Fitting an antibody to a charged helical surface

A surface that mixes opposite charges with exposed hydrocarbon poses an awkward chemical problem. A binder has to cover the greasy parts while replacing the hydrogen bonds that nearby polar groups make with water. Our target, a bacterial HTH cro/C1-type domain-containing protein, presents such a surface, and the binder is an antibody Fv.

The target sequence: MNKNMRQLRLDRGHTQQSLAEKVGVAKPTIHLIEVGKYNPSLKVMKKICNELNATLEHLFGDESYIED

The starting antibody: VH: EVQLVESGGGLVQPGGSLRLSCAASGFSISSSTMHWVRQAPGKGLEWVAYIRPYFGITDYADSVKGRFTISADTSKNTAYLQMNSLRAEDTAVYYCARLVYGYRNDDDILVFYWGQGTLVTVSS VL: DIQMTQSPSSLSASVGDRVTITCRASQDINNFLAWYQQKPGKAPKLLIYSASNLESGVPSRFSGSGSGTDFTLTISSLQPEDFATYYCQQLKKTPRTFGQGTKVEIK

The predicted pose of the binder on its target:
Amino acid sequence: MNKNMRQLRLDRGHTQQSLAEKVGVAKPTIHLIEVGKYNPSLKVMKKICNELNATLEHLFGDESYIED
Amino acid sequence: EVQLVESGGGLVQPGGSLRLSCAASGFSISSSTMHWVRQAPGKGLEWVAYIRPYFGITDYADSVKGRFTISADTSKNTAYLQMNSLRAEDTAVYYCARLVYGYRNDDDILVFYWGQGTLVTVSS
Amino acid sequence: DIQMTQSPSSLSASVGDRVTITCRASQDINNFLAWYQQKPGKAPKLLIYSASNLESGVPSRFSGSGSGTDFTLTISSLQPEDFATYYCQQLKKTPRTFGQGTKVEIK
């Protein structure tokens, strides 16, 4: 589970759908990234970081994944 | 049982400083966001600041930017609000709050749970 | 920032009355709205989350409705213990702003 991504998405006022639209992926892709079942490409990671105004380390560093 | 206990309030002169503490139990603040919300006497609720303790991500209300600093010590499971350059309008009960990020049936659920508050009085 | 406007600012009602409090957001907040009750000298107590879901232990006379920008808290039969101030809060995005409050007085 990528709790940091989910929480920051919600702090920025995005649904999974609206973030998916801004990043150019399907909604299921955002969900799978957040639950830890899909590793996005570096290109997708950067788009997510830009949209959420966060660093790669905040969202995709080793300590960003917390088992739920 | 989840609890939030604020402390450190008191009487302080204008221009002075005070540090508030919010001791959390029943959950780890490292996996949560912690918030401060204040309420001036006879007035409504005003959000003040939040912190995501794991990475130290913070944000502040415009009314307190540059004067207040939110921080956390995850080893003590405690959040802090350092208040500098205090003004009379900062007089309020200061509440600590935990934002819970829930998820059910593909819906995001967001809920604040509150501490009891601590009074800060800024007066000559 | 999302502005939250409550109405009325205060009201007086009798025990047994149906009371309605409204909250309007300056922009679409979906269902990310909570209602709180606050009694003098106490912290706010959660009543309703996600606009319409009753928090555990809250009496069923409380209900919430609405989505988008217009939201309503209803007390179906006002009780003496319902004397309090009520606040809405948006949780769509930071800062998590509050309405100015509605003071309910029992006649």

The site centers on a target helix carrying Asn4, Gln7, Arg9, Leu10 and Asp11, with the Gly13 to Thr15 loop just beyond it and His58 on another helix. Antibody residues are marked VH or VL, and unmarked ones belong to the target. Numbering runs sequentially along each chain, without an antibody numbering scheme.

Every structure and binding effect here is a computed prediction, and none is measured. Each mutant is compared with the template, meaning the best design so far.

1. Which binds more strongly, the VH T33S mutant or the starting antibody? The mutant is predicted to be stronger. In CDR-H1, VH Thr33 only grazes Gln7 and Asp11, and serine, one methyl group smaller, makes no lasting contact. Hydrogen bonds to Arg6, Asp11 and Glu63 also disappear elsewhere, so the contacts do not explain the gain. VH Ser33 enters the template.

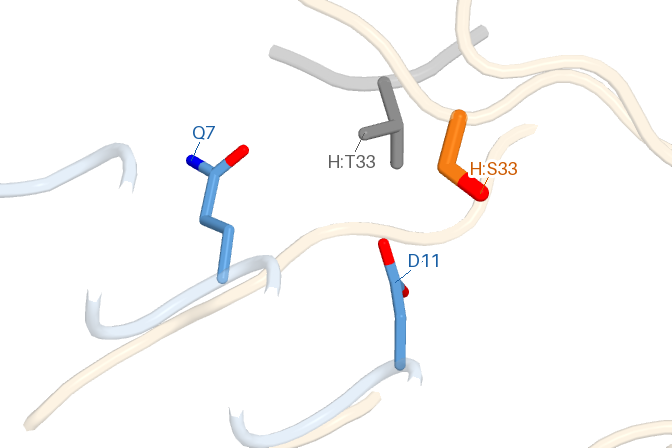
VH T33S beside Gln7 and Asp11, with the old side chain in gray, the new one in orange and target residues in blue. These views use one predicted model apiece and draw its polar contacts as dashes; the discussion ignores those that don't recur across predictions.

2. How would binding shift with VH R52N and VL N31K? It would probably strengthen. In CDR-H2, VH Arg52 hydrogen-bonds to Gln7 and forms a salt bridge with Asp11, whereas the shorter, neutral asparagine hydrogen-bonds to both. VH Tyr50 now packs against Asp11, and VH Ser31 and VH Tyr54 gain hydrogen bonds. A compact amide may let these loops settle closer. VL position 31 has no steady contact before or after, but the credit cannot be divided, and both mutations carry forward.

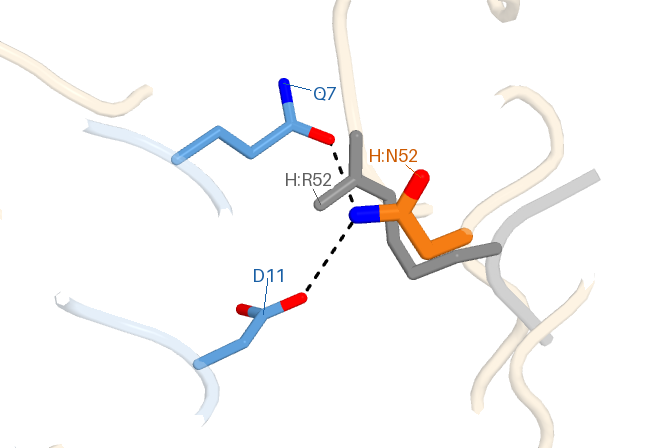
VH R52N with the target's Gln7 and Asp11.

3. If the template acquires VH R104E and VL E55Q, which way does binding move? Most likely nowhere. Neither position, in CDR-H3 and CDR-L2 respectively, holds onto the target in either form, which may be why even a charge reversal passes unnoticed. Elsewhere, a new hydrogen bond to Gly13 accompanies lost contacts with Leu10 and Asp11. The template stays.

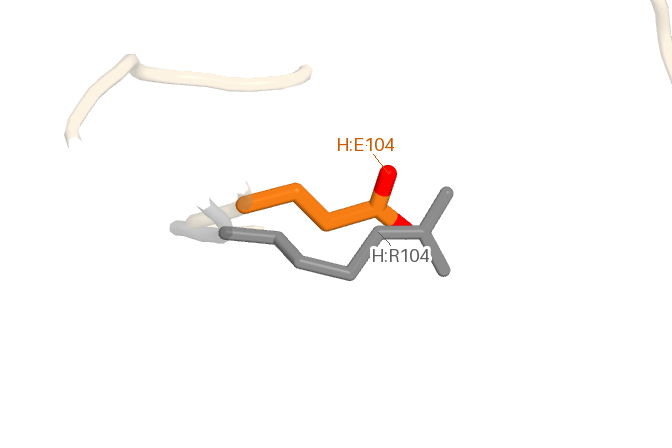
VH R104E, with no target residue near enough to draw.

4. What do VH N52R and VH D108S do to binding? They are predicted to erode it severely. In the template, VH Asn52 bonds to Gln7 and Asp11, while VH Asp108 in CDR-H3 pairs with Arg9 and rests against Leu10. The mutant yields no reliable model of the complex. Earlier designs accommodate VH Arg52, so suspicion falls on the lost salt bridge, which serine cannot replace, though that mutation is not tested alone. Neither is kept.

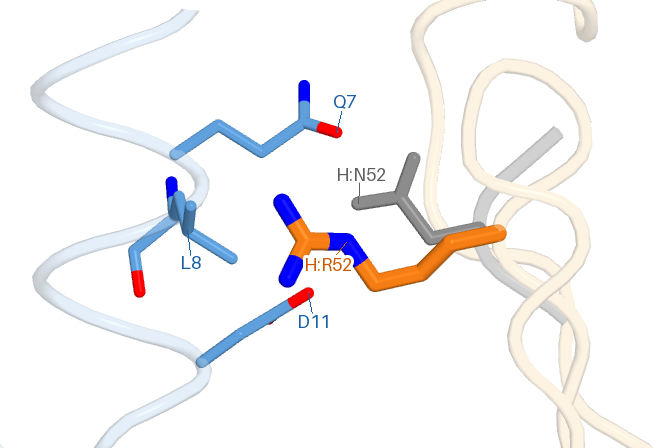
VH N52R near Gln7, Leu8 and Asp11, with the mutant laid onto the template's pose.

5. How does VL K92G rank against the template? The two look equivalent in the prediction. VL Lys92 in CDR-L3 lies against Gly13, while glycine merely brushes Gly13 and Leu10. VL Thr94 gains a backbone hydrogen bond to Asp11 as other contacts with Asp11 and Leu10 fade. The lysine side chain seems to add little on balance, and the template is unchanged.

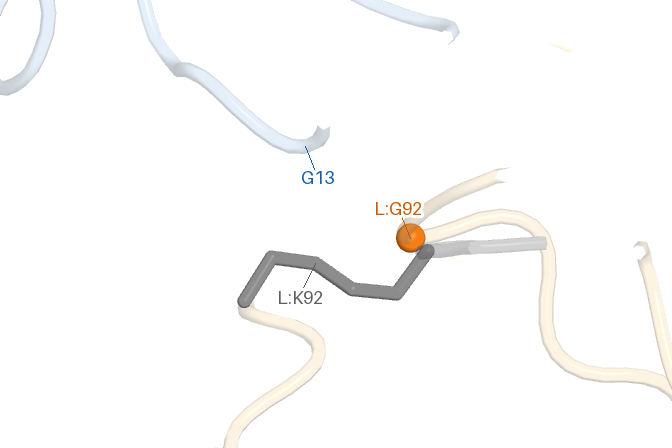
VL K92G next to the target's Gly13.

6. How would binding respond to VH F55Q? It would likely weaken. VH Phe55 in CDR-H2 covers a patch formed by Asn4, Leu8, His58 and Leu59. Glutamine still touches Asn4 and His58 and adds hydrogen bonds to Asn4, but it loses both leucines, and three neighboring VH contacts go as well. New polar bonds apparently cannot make up for a ring that buries nonpolar surface. The phenylalanine stays.

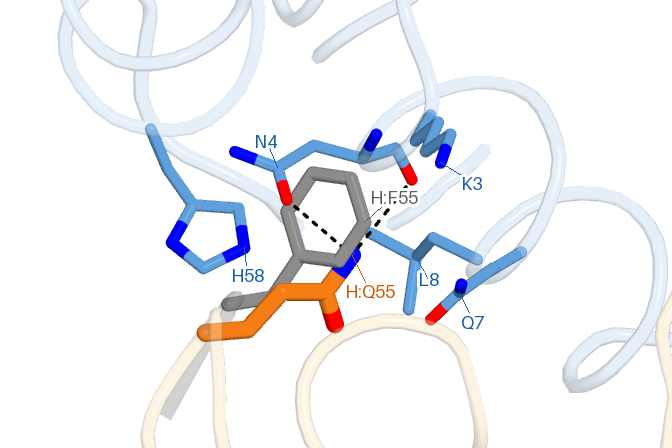
VH F55Q among Asn4, Leu8 and His58, with the template laid onto the mutant's pose.

7. Suppose the template takes on VH P53V and VH L110T: where does binding go? Upward, most likely. VH position 53 makes no steady contact as proline or valine, and VH Thr110 in CDR-H3 packs against Leu10 as the leucine does. The visible gain is in CDR-L1, where VL Asn30 reaches Thr15 and VL Phe32 reaches Gly13 and His14, although VH Ser31 loses its bond to Gln7. A smaller side chain or a less constrained loop may let the light chain approach. Both mutations join the template, with their shares unknown.

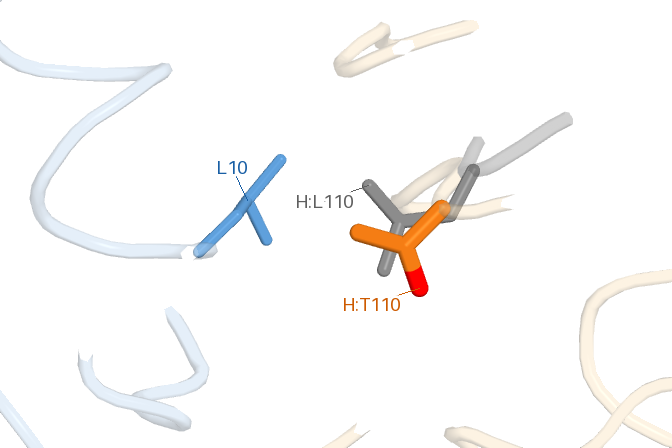
VH L110T against the target's Leu10.

8. How do VH I57F and VH T110D change binding? They are expected to weaken it sharply. VH Ile57 in CDR-H2 only skims Leu8, Asp11 and Arg12, and VH Thr110 sits on Leu10. The mutant has no trustworthy docked structure from which to read new contacts. A carboxylate against leucine could be costly to strip of water, and the larger ring could crowd the helix. Both are dropped.

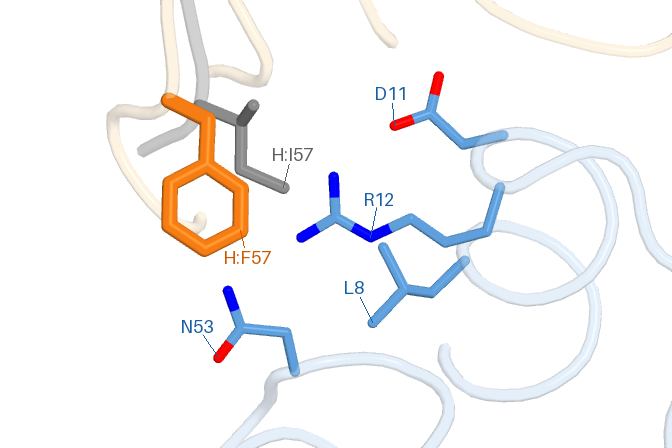
VH I57F near Leu8, Asp11 and Arg12, with the mutant laid onto the template's pose.

9. Which is stronger, the template or a mutant with VH Y54E and VL N30S? Neither, by the prediction. VH Tyr54 packs against Asn4 and His58 and hydrogen-bonds to Asn4 and the His58 backbone. Glutamate keeps the packing and makes its hydrogen bonds with His58 instead. VL Ser30 nearly lets go of Thr15, while VH Tyr103 gains a bond to Gln16. These exchanges may roughly cancel, and the template stands.

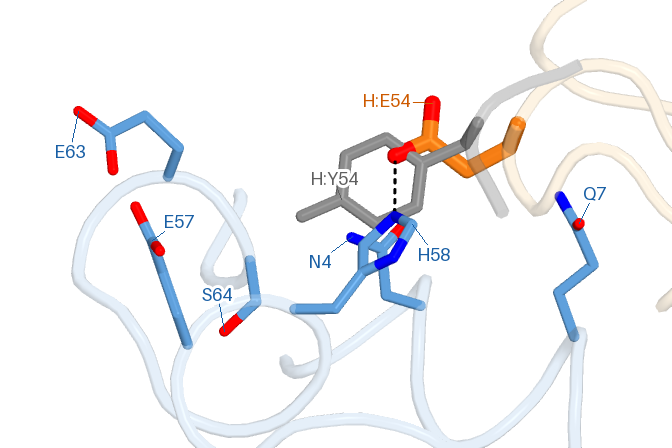
VH Y54E with Asn4, His58 and nearby target residues.

10. What shift would VH Y50K and VH I57Y bring? Probably a large loss of binding. VH Tyr50 in CDR-H2 both packs against Asp11 and hydrogen-bonds to it, whereas lysine offers only a salt bridge. VH Tyr57 makes fuller contact than isoleucine, packing on Leu8 and Arg12 and bonding to the Asn53 backbone. However, contacts with Asn4, Gly13 and Thr15 vanish elsewhere. Either mutation might be shifting the antibody on the helix, and neither is retained.

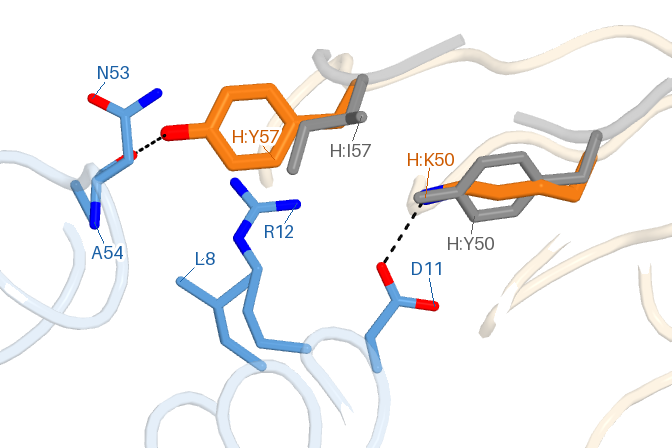
VH Y50K and VH I57Y around Leu8, Asp11 and Arg12.

11. With VH D108Y and VH T110N, which direction would binding take? Steeply downward, most likely. Both original residues touch Leu10, and VH Asp108 also pairs with Arg9. No dependable pose emerges for the mutant. Tyrosine removes the negative charge and adds bulk, while asparagine replaces threonine's methyl-bearing side chain with a more polar one. Either could spoil this corner, so the template keeps both originals.

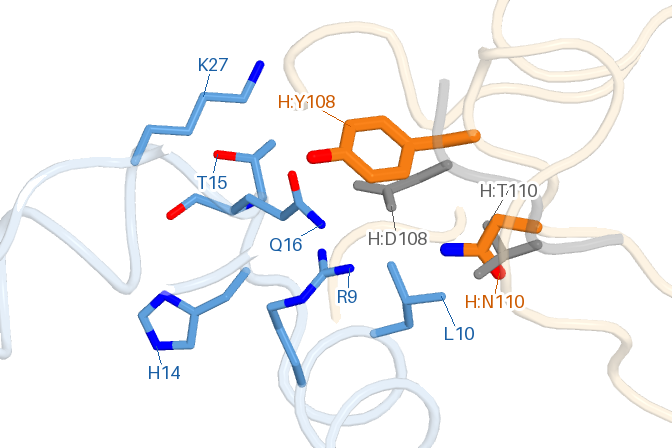
VH D108Y and VH T110N near Arg9 and Leu10, with the mutant laid onto the template's pose.

12. What is the effect of VH Y101F with VH G102R? A large drop in predicted binding. In CDR-H3, VH Tyr101 lies across Gln7, Leu10 and Asp11 and hydrogen-bonds to Asp11. Phenylalanine preserves the packing but lacks the hydroxyl for that bond. VH Gly102 sits lightly by Arg6 and Leu10, and arginine finds no stable partner. CDR-H2 also loses bonds to Gln7 and Asn4. This mutant cannot separate the two effects and is set aside.

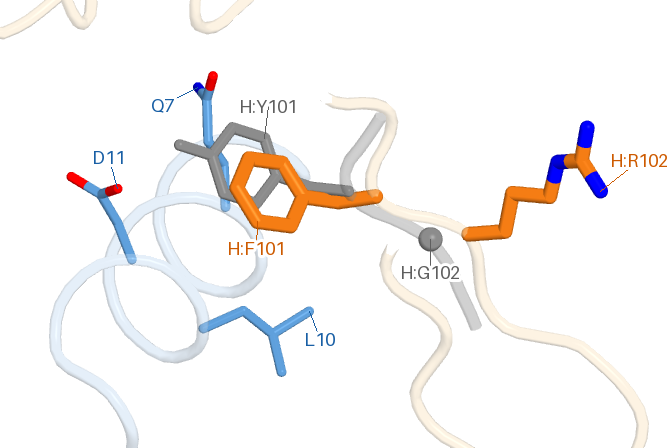
VH Y101F and VH G102R with Gln7, Leu10 and Asp11.

13. How does a mutant with VH Y50R and VH Y54H compare with the template? The template is predicted to bind more strongly, and it stays. VH Arg50 forms a salt bridge with Asp11 but gives up tyrosine's packing and brings positive charge close to Arg12. VH His54 keeps both hydrogen bonds but no longer packs on His58. CDR-L1 also loses contacts along the Gly13 to Thr15 loop. As with lysine, a salt bridge may be a poor trade for the VH Tyr50 ring, though again a second mutation clouds the reading.

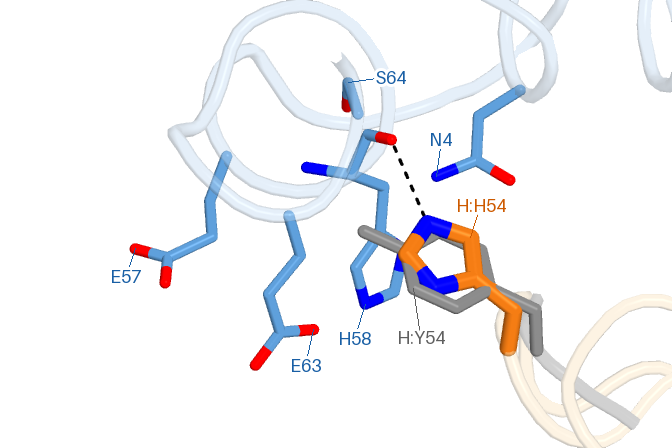
VH Y54H beside the target's Asn4 and His58.

14. How would binding shift with VH G102R alone? It would likely weaken greatly. Arginine again finds no steady contact where glycine brushes Arg6 and Leu10. The CDR-H2 bonds to Gln7 and Asn4 are lost again, despite new bonds elsewhere to His31 and Leu10. The loop may need glycine's small size or backbone freedom, so glycine remains. This mutation could account for the loss in mutant 12, leaving the value of the VH Tyr101 hydroxyl unresolved.

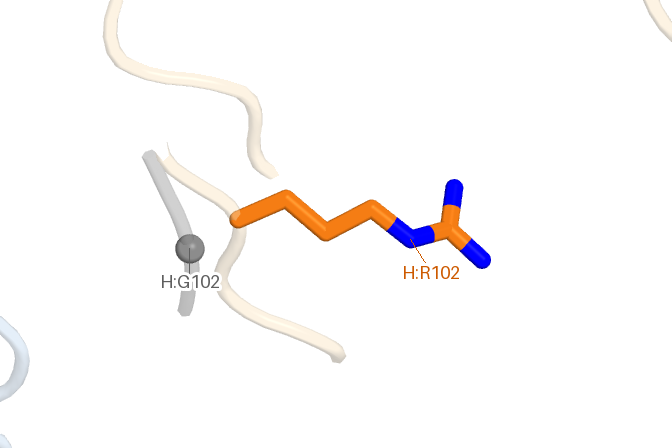
VH G102R, with no target residue within drawing range.

15. If VH N52G and VH D108L are introduced, where does binding head? Far downward, most likely. Glycine removes the amide that bonds to Gln7. Leucine could in principle pack on Leu10, but it cannot pair with Arg9 as aspartate does. The complex cannot be modeled with confidence, so these explanations remain inferences, and neither mutation is adopted.

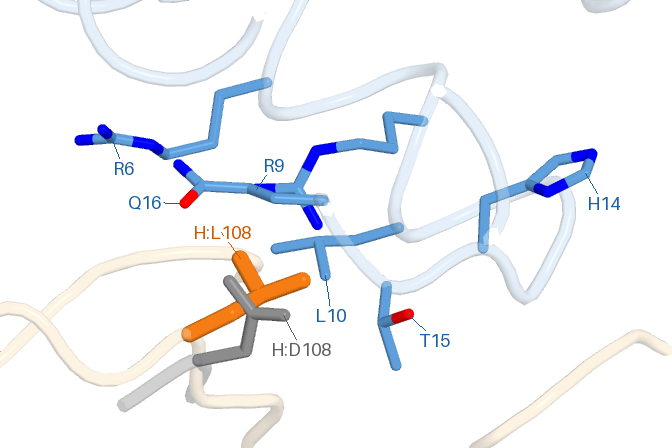
VH D108L near Arg9 and Leu10, with the mutant laid onto the template's pose.

16. What do VH N52H and VH T110D do to binding? They are predicted to erode it badly. The template's contacts here are a hydrogen bond to Gln7 and packing on Leu10, and the mutant gives no credible pose for comparison. Histidine's rigid ring may fit poorly beside Gln7. VH Asp110 also appears in mutant 8, which strengthens the case against a charge beside Leu10 without isolating it. The template is retained.

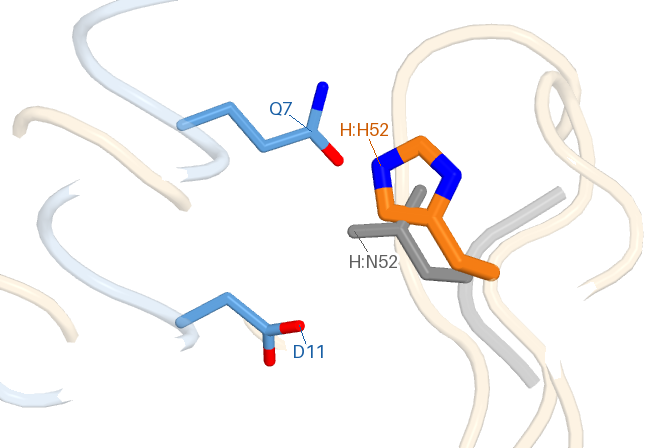
VH N52H near Gln7 and Asp11, with the mutant laid onto the template's pose.

The best design overall is mutant 7, carrying VH T33S, R52N, P53V and L110T together with VL N31K. It is predicted to bind far better than the starting antibody, with moderate confidence in the modeled interface.

Its sequence: VH: EVQLVESGGGLVQPGGSLRLSCAASGFSISSSSMHWVRQAPGKGLEWVAYINVYFGITDYADSVKGRFTISADTSKNTAYLQMNSLRAEDTAVYYCARLVYGYRNDDDITVFYWGQGTLVTVSS VL: DIQMTQSPSSLSASVGDRVTITCRASQDINKFLAWYQQKPGKAPKLLIYSASNLESGVPSRFSGSGSGTDFTLTISSLQPEDFATYYCQQLKKTPRTFGQGTKVEIK

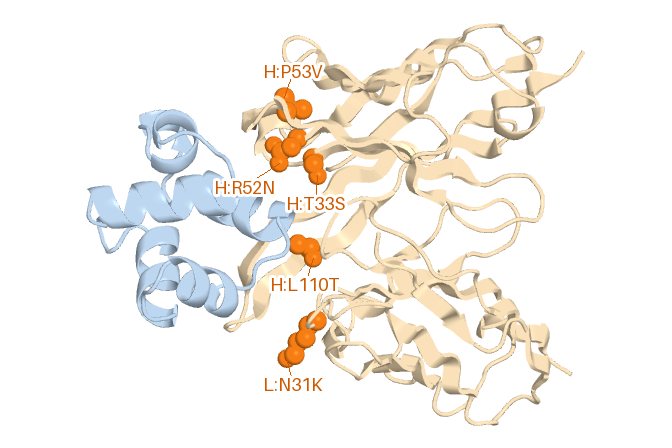
The final complex, with the target in pale blue, the antibody in pale orange and side chains that differ from the start as orange spheres.

So what does this target want? The predictions favor aromatic cover with well-placed polar partners. VH Phe55 covers Leu8 and Leu59, VH Tyr101 lies across the central helix, and VL Phe32 spans Leu10 and the following loop. Asp11 takes hydrogen bonds from VH Tyr50 and VH Tyr101 and a salt bridge from VL Arg96. The favored designs also offer a compact amide to Gln7 at VH 52, a carboxylate to Arg9 at VH 108 and an uncharged side chain to Leu10 at VH 110. VH 54 and VL 92 appear more forgiving.

The clearest changes to avoid, because each is tested alone, are glutamine at VH 55 and arginine in place of VH Gly102. On evidence from paired mutations only, the predictions also disfavor losing VH Asp108, putting aspartate or asparagine at VH 110, a positive charge at VH 50 or a bulky ring at VH 57.